The target was a cysteine hydrolase family protein from Photorhabdus.

Target sequence: MKSGLLIIDMQKGLFMLDKPIYDEVRLIKNINSLINQARKAGIPIIYMQHCGGECHPLENSNIGYQFIDQISVTPNDIIIQKKHPDSFQSTELHSVLSELAINNIILAGMQTEYCLDSTCRRAYSLGYNVTLVGDAHSTCDGDVLDAKQIVAHHNEILGALFASVILTDKVIFNNN

Starting nanobody, numbered sequentially along the chain: EVQLVESGGGLVQAGGSLRLSCVASGIDVEKVYMAWYRQPPGNERDWVATIFRKHTNYADSVKGRFTVSRDNAKNTLYLQMNSLEPEDTATYYCWDFLSDIWGQGTLVTVSS

Predicted starting complex, target first:
Amino acid sequence: MKSGLLIIDMQKGLFMLDKPIYDEVRLIKNINSLINQARKAGIPIIYMQHCGGECHPLENSNIGYQFIDQISVTPNDIIIQKKHPDSFQSTELHSVLSELAINNIILAGMQTEYCLDSTCRRAYSLGYNVTLVGDAHSTCDGDVLDAKQIVAHHNEILGALFASVILTDKVIFNNN
Amino acid sequence: EVQLVESGGGLVQAGGSLRLSCVASGIDVEKVYMAWYRQPPGNERDWVATIFRKHTNYADSVKGRFTVSRDNAKNTLYLQMNSLEPEDTATYYCWDFLSDIWGQGTLVTVSS
Repeated sequence: MKSGLLIIDMQKGLFMLDKPIYDEVRLIKNINSLINQARKAGIPIIYMQHCGGECHPLENSNIGYQFIDQISVTPNDIIIQKKHPDSFQSTELHSVLSELAINNIILAGMQTEYCLDSTCRRAYSLGYNVTLVGDAHSTCDGDVLDAKQIVAHHNEILGALFASVILTDKVIFNNN
Repeated sequence: EVQLVESGGGLVQAGGSLRLSCVASGIDVEKVYMAWYRQPPGNERDWVATIFRKHTNYADSVKGRFTVSRDNAKNTLYLQMNSLEPEDTATYYCWDFLSDIWGQGTLVTVSS
């Protein structure tokens, strides 16, 4: 089994919204922990960068399009731009994963009930094994559920049928 | 069958430079995800650098001093090591992600 780390949409625009990101400090700490562990183990890291439409916080001419300064992303990293919540839709993601012979996706990032959810389900449908890092995704309060409930609910549902839900400190990066 | 053979190790004084080579067979270095690791005496293997297509990454301890590259015509991966420090003393290995094959290693000793 060959794993890759897939980091979804850790972009300034999502951290600049009126509503705070649930458990933001822990989220960022956990994302950095995953990145460091993946690098130490030689696990490929792929960063998804969402390009929003006009007037969207993630519009490509906006500062919000940039990755947050608190995570280690460089121009030499594997960065794939997307325009849909599903990271596979109309992108090179499936092709890059196939070229790397990755069949297990370690999944983290933003937002739990949007791009993270959509990508997790699509990866499962395409035949990937998915390891969802249960404390390395988050979101804002919604109108019906608060963010804590959304995160817990998605860990339960995605973990039941689509992914193995593992906490950051329990993810195994050692393939040898 | 994948085979990786490292060479270019040796004794060098602090501040010096070495270039390591990893000659590959059974894979095309242009198309694969490869890495350099090092194992200091009595310690675990540590990640040094990765390369895939144009993408490269480096451990913080070597960033700015080491450069990974390849020569596709010779099917060879390189590690250019500059400004060497005694802490860089280790056996250096190249590694292929897909096959999980390691070379036998080449020893680098940096004297003060």

Every structure and binding effect here was predicted by computer, not measured in a laboratory.

## Round 1

We begin with two replacements in the binder, T56N+F97V, and the outcome was a steep decline in predicted binding. T56, in CDR2, had only grazed target N76. F97, in CDR3, had rested against target K2, P44 and I102, its backbone hydrogen-bonding to K2. The variant could not be placed reliably, perhaps because valine could not fill the ring's space.

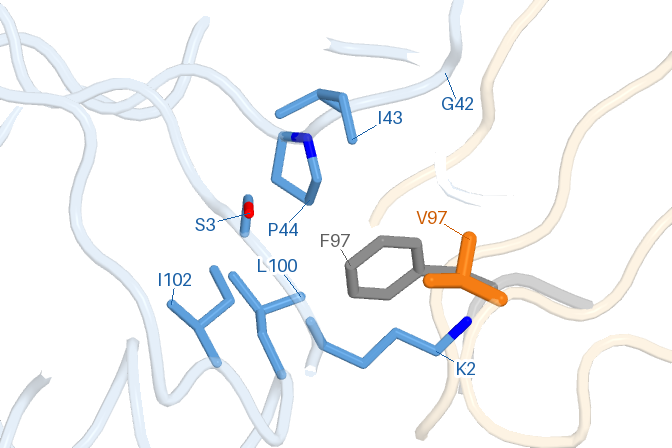
F97V, overlaid on the earlier pose near target K2, P44 and I102, with the old side chain gray, the new one orange and target residues blue. Each close-up shows one of several predicted models, with close polar atoms joined by dashes; the text follows the consensus of the predictions, so the two can differ.

## Round 2

The K31L+H55Y variant's predicted affinity fell sharply, and its pose became uncertain. K31, in CDR1, had merely brushed target E99. H55, in CDR2, had hydrogen-bonded to the backbone of target N76 and D77 while touching D77 and I78, so it seemed to have more to lose.

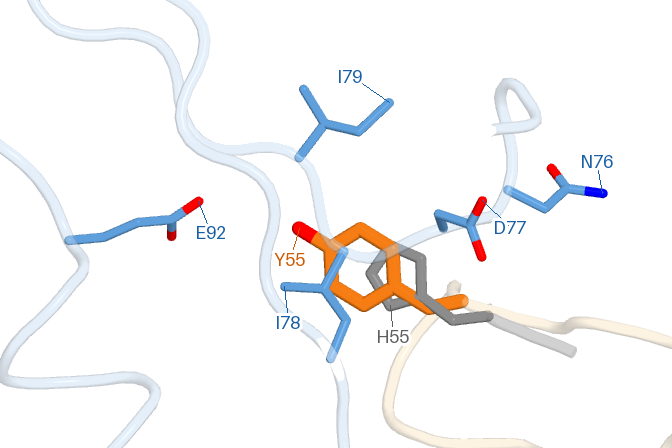
H55Y beside target N76, D77 and I78.

## Round 3

What T56I+L98V did to modelled binding was improve it, making this the current lead. Position 56 still skimmed target N76, and position 98, in CDR3, still leaned on target A101. Elsewhere, binder Y33 gained a hydrogen bond to the backbone of target G42. That may have helped, but neither replacement could claim it alone.

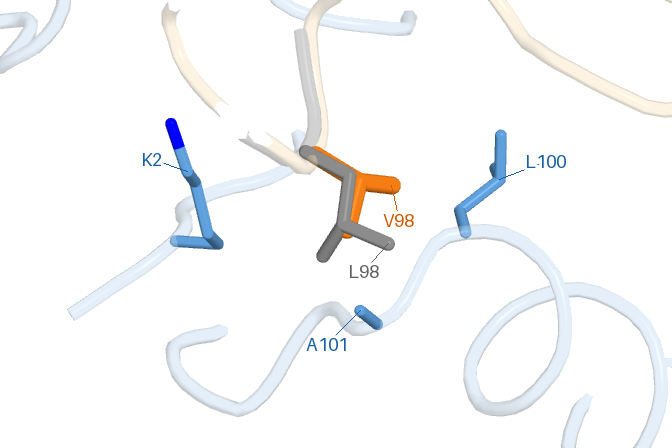
L98V near target K2, L100 and A101.

## Round 4

Next came K31L+V98Q, with essentially no change in predicted binding, so the current lead stayed. Neither residue at 31 touched the target steadily, and glutamine met target A101 as valine had. Both positions seemed tolerant, which cast suspicion on H55Y in round 2.

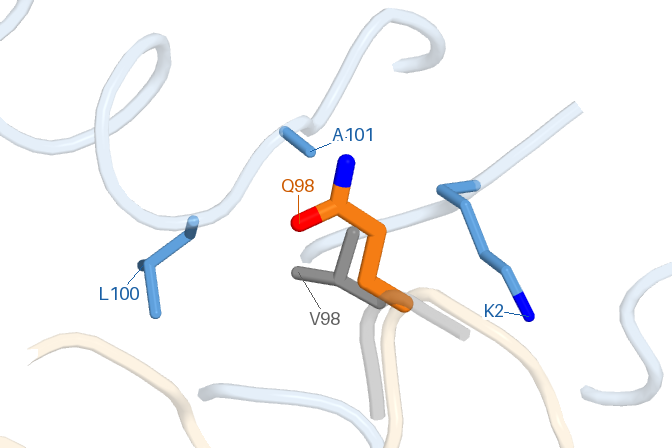
V98Q near target K2, L100 and A101.

## Round 5

The Y33V+F97I variant's computed affinity dropped heavily. In the current lead, Y33 of CDR1 lay against target G42, P44 and L100, and F97 touched target K2, P44, I102 and N175. Both rings flanking P44 gave way to smaller, branched side chains, and no dependable pose remained. Aromatic faces often suit proline, which could explain the loss.

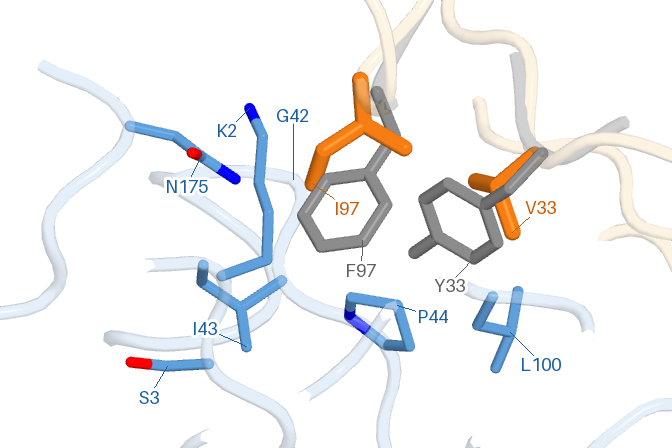
Y33V+F97I, overlaid on the earlier pose around target K2, G42, P44 and L100.

## Round 6

What F52K+N57L did to predicted binding was reduce it greatly, leaving the pose unresolved. In CDR2, F52 had covered target I78, E99 and L100, and N57 had hydrogen-bonded to target D77. We now had a charge facing a largely greasy patch and a leucine unable to make that bond; either could have hurt.

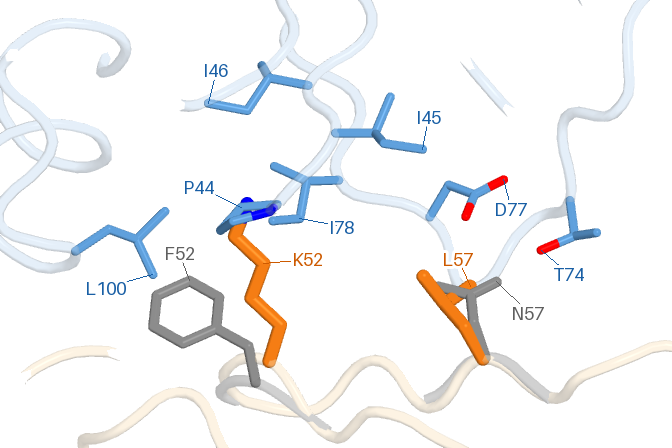
F52K+N57L, overlaid on the earlier pose near target D77, I78 and L100.

## Round 7

The binder then received I56M+D100Q, and the predicted outcome was a large decline, without a trustworthy pose. I56 had scarcely reached target N76, and D100, in CDR3, had scarcely reached target K2. Removing a negative charge near that lysine might have mattered, but such faint contacts did not explain the result.

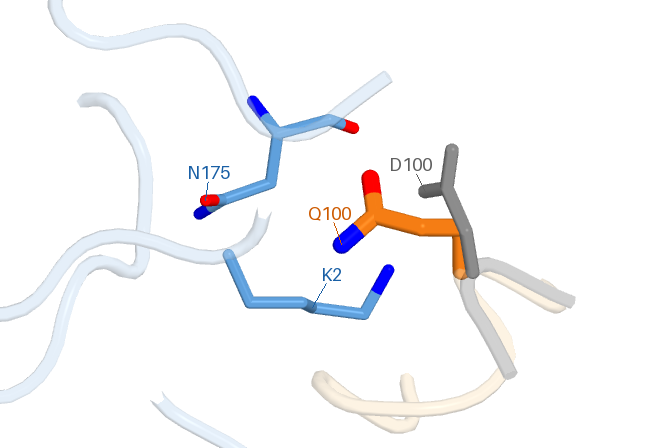
D100Q near target K2 and N175.

## Round 8

The Y33W+V98F variant's expected affinity decreased greatly, and its placement was doubtful. Tryptophan lacked the hydroxyl that probably linked Y33 to target G42, while phenylalanine brought extra bulk beside target A101. Crowding at either position was possible.

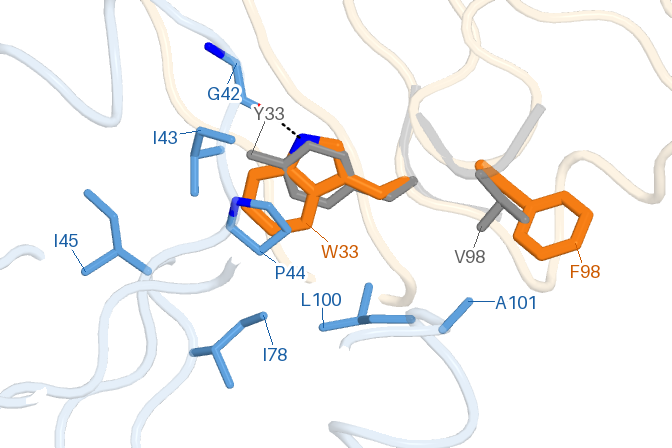
Y33W+V98F near target G42, P44, L100 and A101.

## Round 9

What K31L+F97Y did to modelled binding was weaken it severely, with no settled pose. K31 had no lasting target contact, and K31L had been tolerated in round 4. That pointed to F97Y, whose added hydroxyl may have fitted poorly among target K2, P44 and I102.

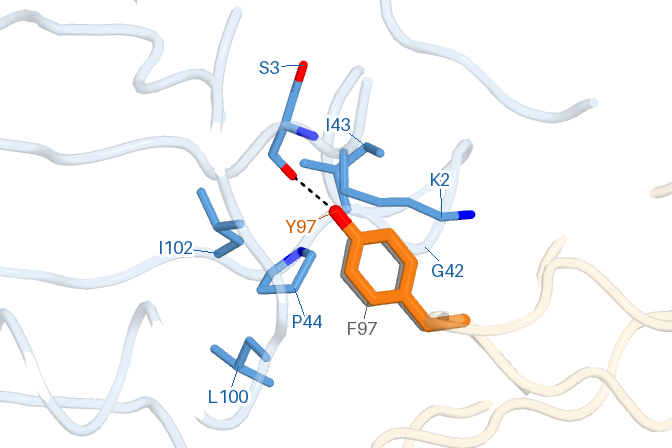
F97Y among target K2, P44 and I102.

## Round 10

With K31R+F97Y, the outcome was another steep predicted decline and an uncertain pose. This time position 31 kept its positive charge, strengthening the inference that the site around target P44 and I102 preferred an unadorned phenyl ring.

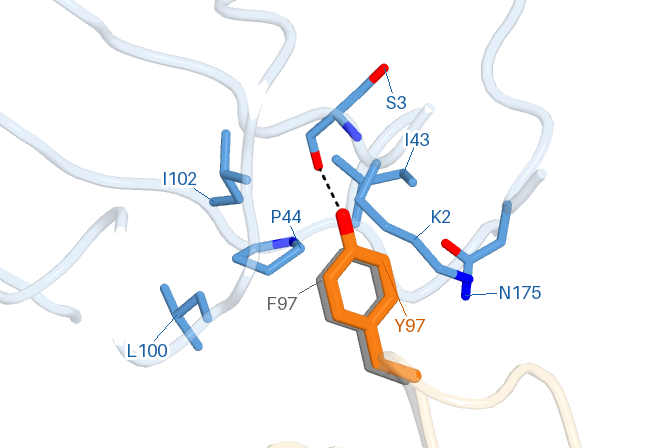
F97Y near target K2, P44, I102 and N175.

## Round 11

The F52L+N57D variant's predicted affinity plunged, and it found no convincing pose. Leucine offered less surface than phenylalanine to target I78 and L100. Aspartate put a negative charge where asparagine had hydrogen-bonded to target D77, inviting repulsion. The two effects could not be separated.

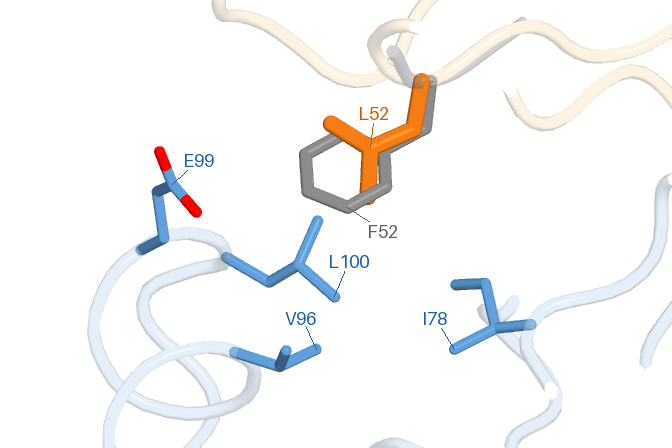
F52L facing target I78, V96, E99 and L100.

## Round 12

What D28N+F52W did to computed binding was improve it, and this became the current lead. Position 28, in CDR1, made no steady contact before or after. Tryptophan retained target I78, E99 and L100 and also reached V96. Broader hydrophobic coverage plausibly helped, although binder R53 lost a salt bridge to target E92, and binder F97 lost touch with target N175.

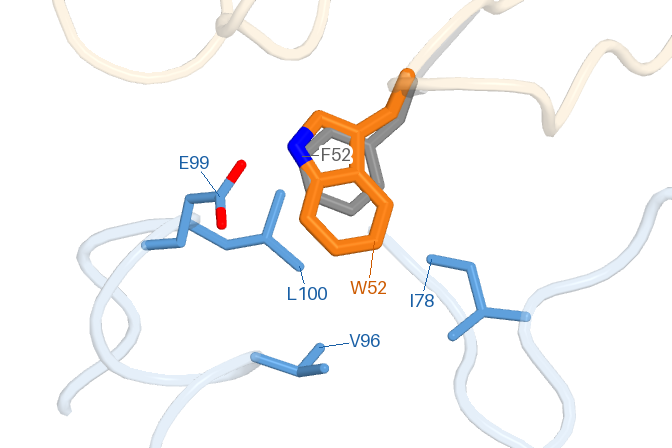
F52W facing target I78, V96, E99 and L100.

## Round 13

The next change was H55N+I56T, and the outcome was a decline in predicted binding. N55 kept the hydrogen bonds to the backbone of target N76 and D77, but nestled against N76 and I78 instead of D77 and I78. T56 added hydrogen bonds to N76, including one between backbones. Notice that extra bonds did not ensure a gain; perhaps the lost ring or isoleucine mattered more.

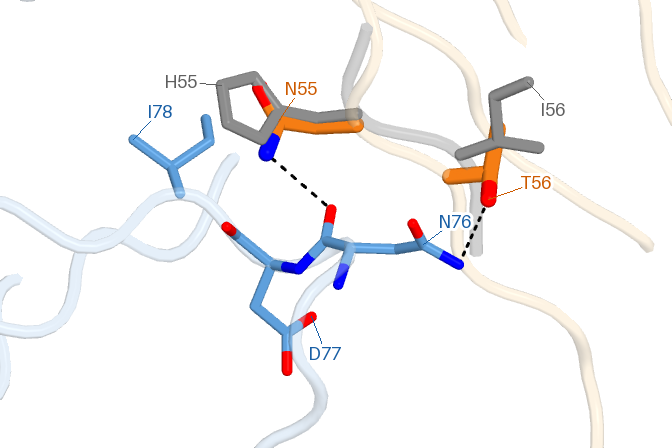
H55N+I56T beside target N76, D77 and I78.

## Round 14

The R53K+V98E variant's predicted affinity increased, and it took over as the current lead. In CDR2, lysine preserved arginine's salt bridge to target E99, while E98 still touched target A101. Glutamate might have suited the nearby target K2, but no salt bridge appeared there, and the contacts left the gain unexplained.

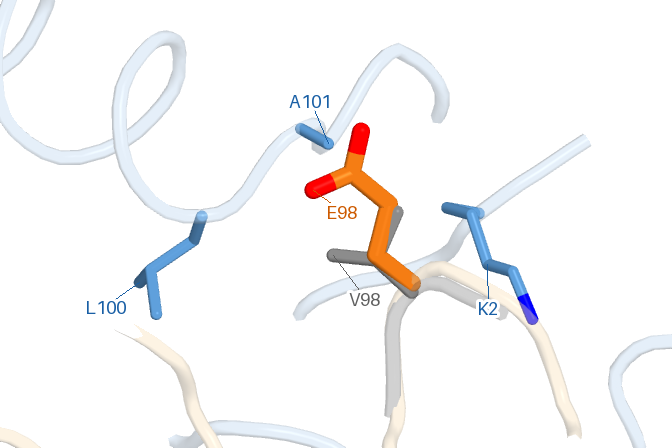
V98E near target K2, L100 and A101.

## Round 15

What H55Y+E98L did to predicted binding was reduce it. Tyrosine stayed against target D77 and I78 but lost histidine's hydrogen bonds to the target backbone, a plausible cost. L98 exchanged contact with target A101 for a backbone hydrogen bond to target K2. The current lead stood.

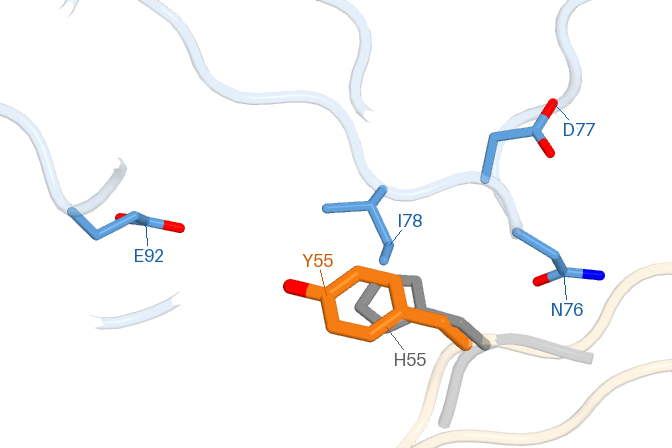
H55Y beside target N76, D77 and I78.

## What the predictions favored

The best design came from round 14 and carried D28N+F52W+R53K+T56I+L98E relative to the start. It had a confidently modelled interface and far better predicted binding.

Final sequence: EVQLVESGGGLVQAGGSLRLSCVASGINVEKVYMAWYRQPPGNERDWVATIWKKHINYADSVKGRFTVSRDNAKNTLYLQMNSLEPEDTATYYCWDFESDIWGQGTLVTVSS

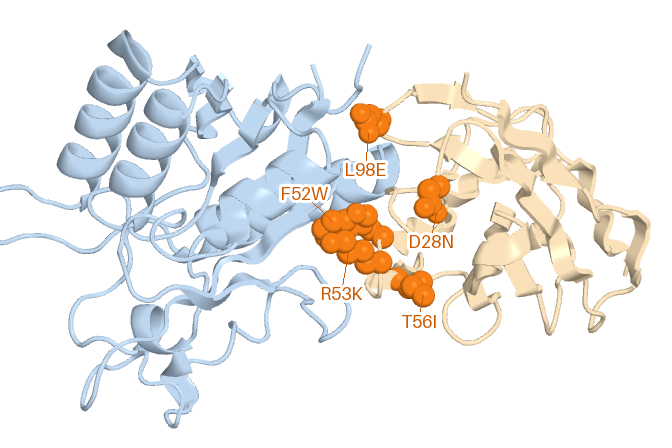
The whole final complex, with the target pale blue, the binder pale orange and side chains differing from the start as orange spheres.

So what did this target want? The predictions favored aromatic rings on its hydrophobic patches: binder Y33 and F97 around target P44, and W52 across target I78, V96 and L100. They favored compact hydrogen-bonding residues, binder H55 and N57, along target N76 and D77, and a positive residue at binder 53 opposite target E99. Binder Y37, W47 and W95 held the target's R39 to G42 stretch, though none was varied.

Binder position 98 accepted several side chains, with glutamate in the best design, and position 31 appeared tolerant. The predictions argued against shrinking the rings at 33, 52 and 97, adding a hydroxyl at 97, or replacing Y33, H55 or N57, with more tentative caution about binder D100. Because replacements always came in pairs, each of these preferences remained an inference.